The starting design is an 85-residue minibinder that lays a short strand along an exposed strand edge of its target, coenzyme PQQ synthesis protein D (PqqD) from Aliiruegeria.

Target sequence: MNATYATTDGVLESKLGDETVLLDMESGQYFGLDPVGSFVWHGLKDGKAPAEIIARLSEEFTDVPDSARADVVTFLRELAEKKLISPNA

Starting binder sequence: SSKKYSEKALEAMKKMLESREEIIEKLGKQAEEKAEELGGPMIVTMRPPPLSKEERQELLELFAEIYKEARERFAEYFEKYRRKQ

Computed backbone of the complex, before any changes:
Amino acid sequence: MNATYATTDGVLESKLGDETVLLDMESGQYFGLDPVGSFVWHGLKDGKAPAEIIARLSEEFTDVPDSARADVVTFLRELAEKKLISPNA
Amino acid sequence: SSKKYSEKALEAMKKMLESREEIIEKLGKQAEEKAEELGGPMIVTMRPPPLSKEERQELLELFAEIYKEARERFAEYFEKYRRKQ
């Protein structure tokens, strides 16, 4: 089943233009997200499924590559490995 | 002065500034490695200095400035999509 994801509680954000920096208060790790990564992150925070976020990329960005779906899937794996997101039940 | 920050936060800012170039280079190396694998969204990570939770929170804006500098210095490795106006 394609689930939505919850962003982890206790992650603080600071916006830097169309980019985002994060602090996970529990691990003490800092993260930087580029503009596409920031768009994906905020889509997840808004409760959007990954398929919807991917479909909206061409509305927000130009030059979206054919690999975009695979790239976002990889990015979601990275977010999960860093404990920044988890699947909703 | 230090009216916006605790003494602990100011000491942590000093430590982070002392490591600034090392942090920038590590962020750039992550971006370079990921750019070989990905054409899409990018996340880079800074390994935490030995800071308390309170210190970490107060330094988020300093990290944002360091990330921005790394982003600019290593722009060729960061995302290839362009934001529409």

Binder residues 42 to 46 pair through their backbone with the target's Asp34, Gly32 and Tyr30. The binder's second helix covers the adjacent sheet, and its tail reaches the target around Phe61. All structures are computed, as is every judgement that a swap raises, lowers or preserves binding. Each trial modifies the parent sequence, meaning the best design so far, and swapped residues always belong to the binder.

The first trial is Gly40→Arg/Thr45→Tyr/Met46→Tyr/Leu60→Tyr. On the target, Gly40 hydrogen-bonds to Asp71, Thr45 to Lys82 and Met46 to Tyr30, while Leu60 nestles among Leu12, Ser14, Val21 and Tyr30. The model says these swaps greatly weaken the interface. No reliable bound structure emerges; the larger side chains may crowd the surface, but none can be singled out.

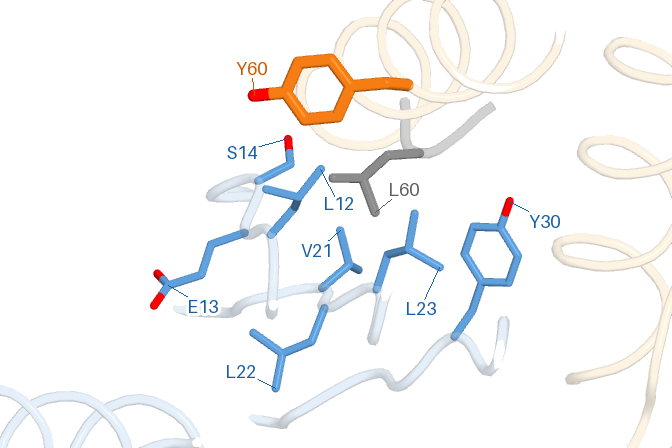
Leu60→Tyr near target Leu12, Ser14, Val21 and Tyr30, with the old side chain gray, the new one orange and target residues blue. Throughout, dashed lines are the polar contacts of just the one model drawn; only those that persist from model to model count as bonds in the text.

Arg56→Glu replaces a helix residue lying against the target's Leu23 and Gly28. With this swap, predicted affinity falls. Glutamate touches Leu23 and Met25 but loses Gly28 and a hydrogen bond to Tyr30. A shorter, negative side chain probably suits this patch poorly, given the target's nearby Glu26.

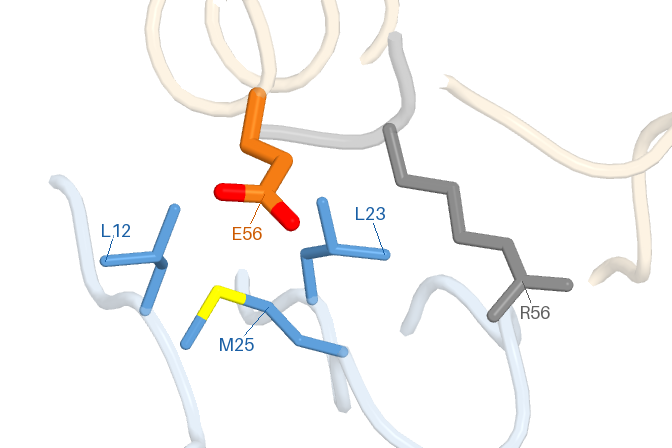
Arg56→Glu beside target Leu12, Leu23 and Met25.

Ile43→Met/Pro48→Gln alters both ends of the strand. Ile43 fills a target pocket formed by Phe31, Leu33, Phe75, Glu78 and Lys82, and Pro48 rests on target Gly28. The pair is predicted to weaken binding severely. The model cannot place the binder with confidence, perhaps because flexible side chains replace residues that shape the strand and its exit.

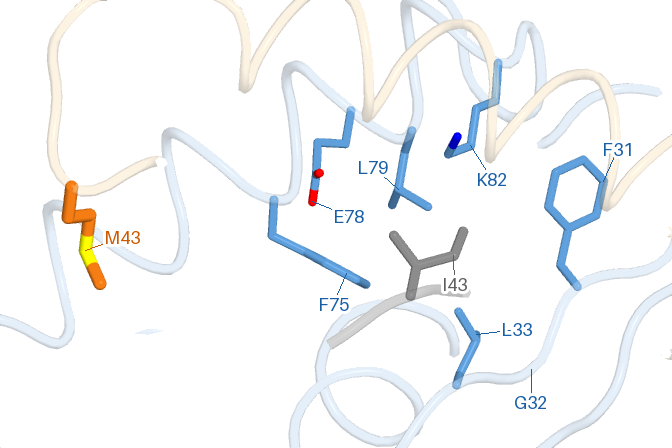
Ile43→Met among target Phe31, Leu33, Phe75, Glu78 and Lys82.

Val44→Asp changes the strand residue that pairs with and covers the target's Gly32. Against the parent sequence, modelled binding is far weaker, and no dependable pose remains. Valine favors strands and can shield the space above a glycine, whereas aspartate forms strands poorly and would probably bury a charge.

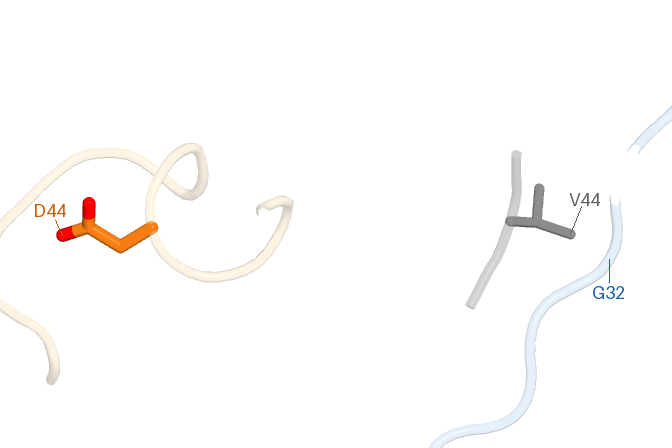
Val44→Asp beside target Gly32.

Leu60→Phe/Arg71→Glu changes the leucine on the target's sheet and an arginine salt-bridged to target Glu19. The model says the interface becomes much weaker. It finds no convincing arrangement, so crowding at position 60 and repulsion from Glu19 are both possible causes.

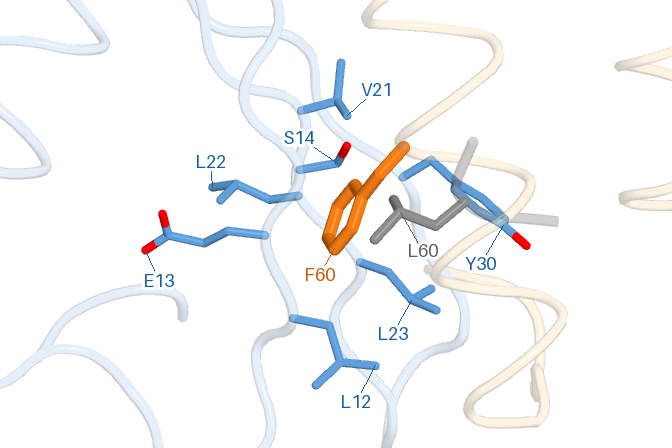
Leu60→Phe near target Leu12, Ser14, Val21 and Tyr30.

Pro41→Phe replaces the loop residue set against the target's Val36, Asp71, Val72 and Phe75. Here computed affinity rises, and the variant becomes the parent sequence. Phe41 takes over the pocket that held Ile43, and the strand slides by two residues, so that binder Met42 pairs with target Gly32 instead of Asp34. The ring probably fills this largely hydrophobic pocket well.

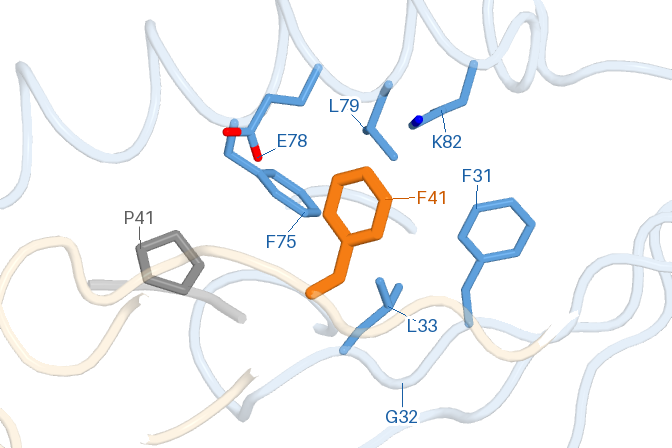
Pro41→Phe among target Phe31, Leu33, Phe75, Glu78 and Lys82.

The next trial is Phe41→Asp/Phe63→Trp/Tyr67→Lys/Glu79→Asn. Phe41 occupies the pocket, Phe63 lies on target Val21 and Tyr30, Tyr67 covers target Leu16 and Val21 while hydrogen-bonding to Glu19, and Glu79 has no lasting partner. The swaps are expected to weaken binding drastically. No trustworthy pose results; putting charges in place of two packed rings is a plausible cause, though not an isolated one.

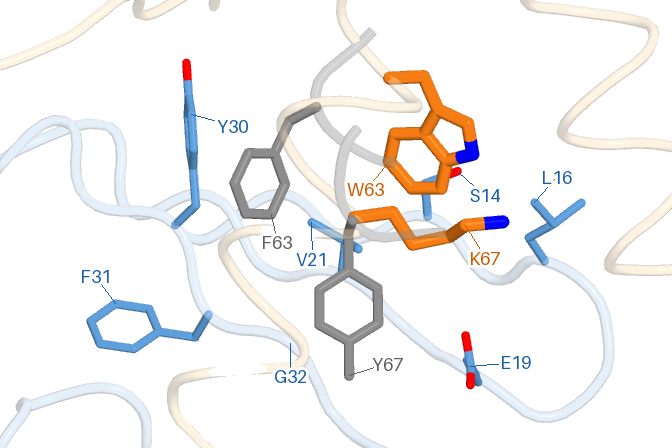
Tyr67→Lys and Phe63→Trp near target Leu16, Glu19, Val21 and Tyr30.

Lys3→Glu/Phe41→Pro changes a residue away from the target and removes the ring from the pocket. Compared with the parent sequence, predicted binding is weaker. Pro41 returns to target Val36, Asp71, Val72 and Phe75, and the strand resumes its original pairing. This largely undoes the earlier gain, although an effect of Glu3 cannot be excluded.

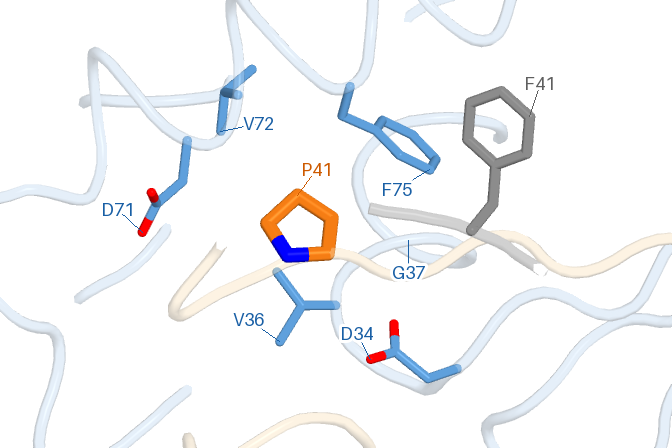
Phe41→Pro near target Val36, Asp71, Val72 and Phe75.

In Met46→Phe/Arg47→Lys, the methionine pairs with target Gly28 and leans on Tyr30, while the arginine only grazes target Ser27 and Gly28. The model says the swaps strengthen the interface, and both are carried forward. Phe46 keeps the same partners and Lys47 makes no persistent contact. Aromatic packing on Tyr30 may help, but the contacts do not explain the gain.

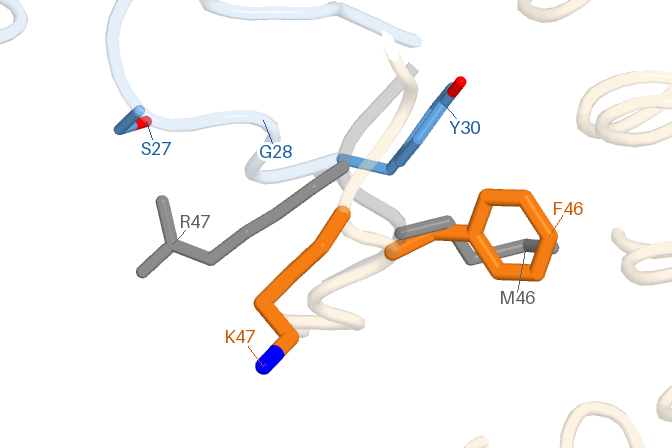
Met46→Phe and Arg47→Lys beside target Ser27, Gly28 and Tyr30.

Phe41→Arg acts on the pocket, where the ring now also reaches target Leu79 and Leu84. With arginine, modelled affinity falls. The new side chain touches only Phe75 and Glu78, suggesting that a charge near the acidic rim cannot replace hydrophobic packing deeper inside.

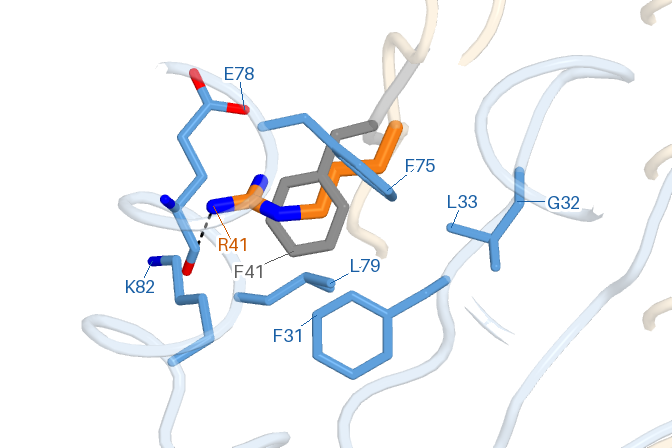
Phe41→Arg near target Phe31, Leu33, Phe75, Glu78 and Leu79.

Ile43→Ala/Leu59→Phe replaces an isoleucine now lying on target Gln29, Phe31 and Lys82, and a leucine that merely brushes target Tyr30. The pair weakens predicted binding. Ala43 retains only Phe31, and Phe59 adds no appreciable contact. Lost packing at position 43 is a reasonable explanation, though binder Leu60 also loses touch with Tyr30.

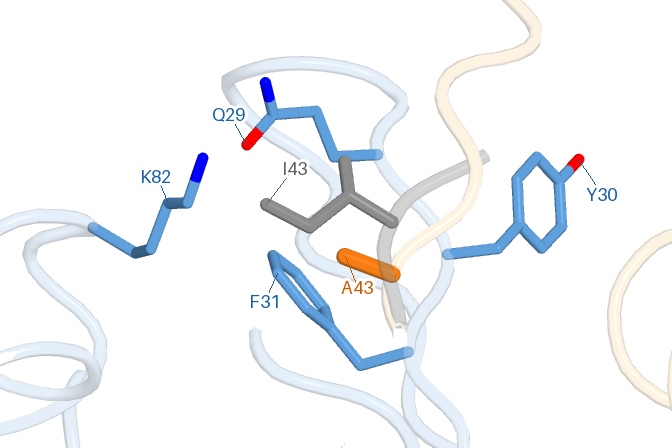
Ile43→Ala near target Gln29, Phe31 and Lys82.

Gln57→Pro/Glu61→Asp changes two hydrogen-bonding helix residues, which engage the target's Glu13 backbone and Ser14, respectively. Relative to the parent sequence, computed binding is weaker. Pro57 packs against target Leu12, Leu23 and Met25, but both hydrogen bonds disappear. Proline may also strain the helix, and aspartate seems too short for Ser14.

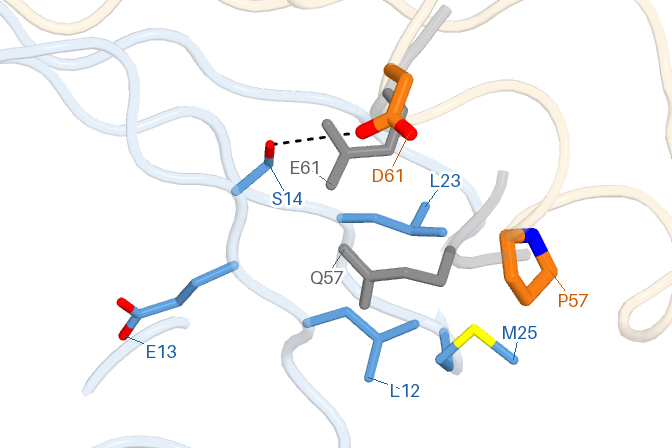
Gln57→Pro and Glu61→Asp near target Leu12, Glu13, Ser14, Leu23 and Met25.

Phe41→Pro/Gln57→Arg replaces the pocket ring and the glutamine that touches target Leu12 and Glu13. The model says this strengthens the interface, making it the new parent sequence. The original strand pairing returns, with Pro41 against target Val36 and Phe75, while Arg57 spans target Leu12 and Met25. Since Pro41 fared worse earlier, its value apparently depends on context, which now includes Phe46, Lys47 and Arg57.

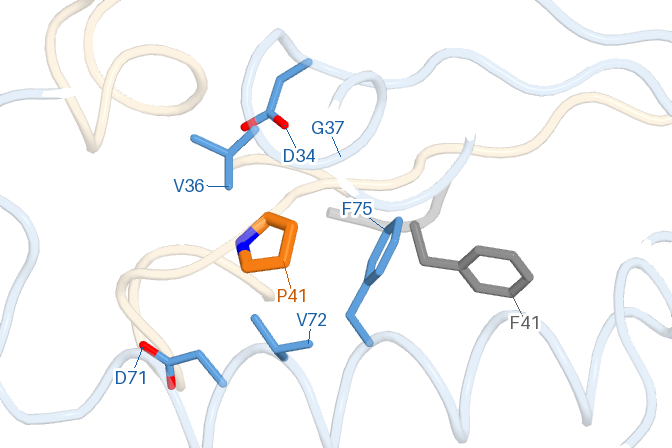
Phe41→Pro beside target Val36, Asp71, Val72 and Phe75.

In Glu11→Lys/Glu37→Lys/Gly39→Asn/Phe74→Tyr, only the glycine touches the target, lightly, at Pro65 and Asp71. With these swaps, predicted affinity rises, and all are retained. Asn39 packs on Pro65, hydrogen-bonds to target Ser67 and takes over from binder Gly40 in bonding to Asp71. The other new residues make no steady contact, but the lysines could complement the acidic target, so the credit cannot be apportioned.

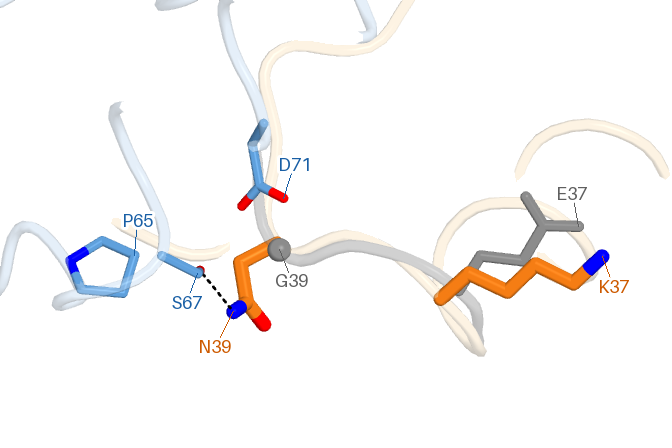
Gly39→Asn and Glu37→Lys, shown with target Pro65, Ser67 and Asp71.

Another trial combines Lys34→Arg/Val44→Met/Phe63→Tyr/Glu79→Asp. On the target, Lys34 forms a salt bridge with Glu78, Val44 covers Gly32, Phe63 contacts Val21, Tyr30 and Phe31, and Glu79 meets Asp34 and Pro35. Together the swaps greatly weaken modelled binding. The salt bridge and the backbone pairing at Gly32 survive, but Met44 no longer packs there, Tyr63 loses Phe31 and Asp79 disengages. These losses may add up to a looser fit.

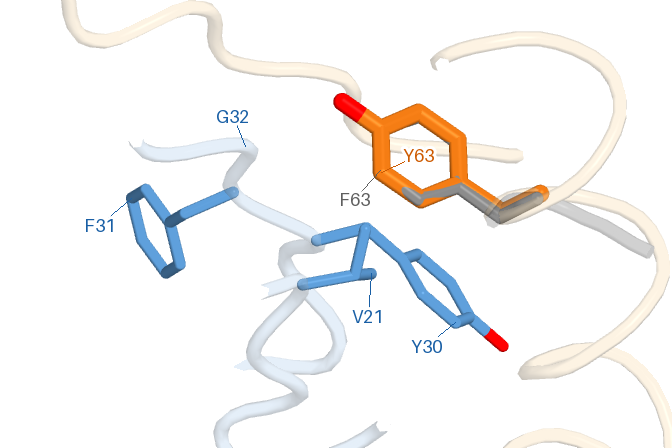
Phe63→Tyr near target Val21, Tyr30, Phe31 and Gly32.

Leu38→Met/Arg71→Val changes a loop residue resting on target Asp71 and Thr74, along with the arginine paired with target Glu19. Against the parent sequence, predicted binding is about equivalent, and the swaps are not kept. Met38 preserves the leucine's contacts, and Val71 still touches Glu19 without a salt bridge, which suggests that this bridge is dispensable.

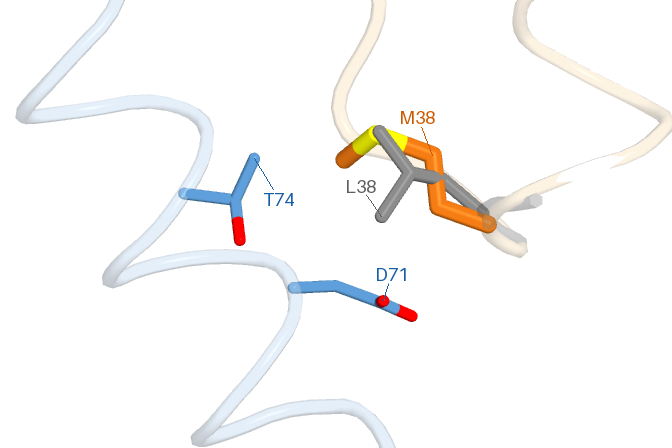
Leu38→Met beside target Asp71 and Thr74.

Glu79→Asn alters a tail residue that rests on target Pro35 and hydrogen-bonds through its backbone to target Asp34. The model says the interface is about as strong as before, so the parent sequence stands. Asn79 keeps Pro35 but loses the hydrogen bond, implying that neither the bond nor the charge contributes much.

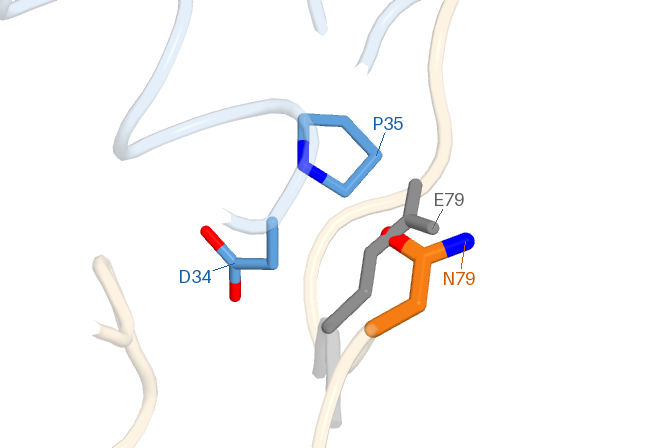
Glu79→Asn beside target Asp34 and Pro35.

The best design overall carries Glu11→Lys/Glu37→Lys/Gly39→Asn/Met46→Phe/Arg47→Lys/Gln57→Arg/Phe74→Tyr. It has a confidently modelled interface and is predicted to bind far better than the starting design.

Final binder sequence: SSKKYSEKALKAMKKMLESREEIIEKLGKQAEEKAEKLNGPMIVTFKPPPLSKEERRELLELFAEIYKEARERYAEYFEKYRRKQ

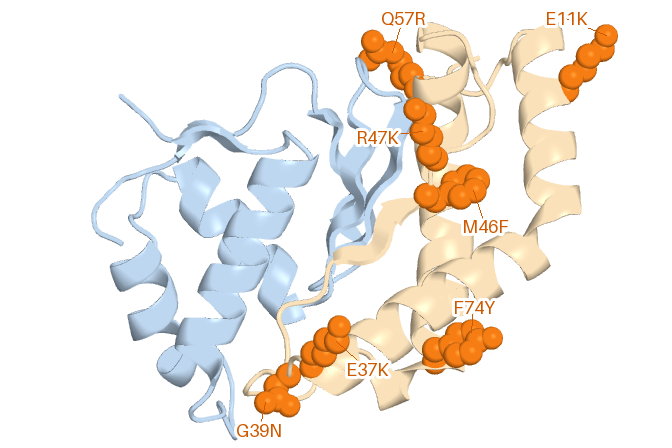
The final complex, with the target pale blue, the binder pale orange and side chains that differ from the start as orange spheres.

The predictions favor a binder that extends the target's sheet along Tyr30, Gly32 and Asp34, with a compact, strand-forming valine at binder position 44. The target pocket lined by Phe31, Leu33 and Phe75 calls for a substantial hydrophobic side chain: Ile43 when position 41 is proline, or Phe41 when the strand shifts. On the binder's helix, the favored designs keep Leu60, Phe63 and Tyr67 over the target's sheet, a long, positive Arg56, and Glu61 within reach of target Ser14. Binder Asn39, Phe46 and Arg57 belong to favorable combinations, although their separate contributions are unknown, and positions 38, 71 and 79 tolerate some change. The predictions argue against charge in the pocket or at position 44 and against glutamate at 56. More tentatively, because these were tried only in combination, they disfavor aromatic rings at 60, replacing Ile43 and proline within the helix.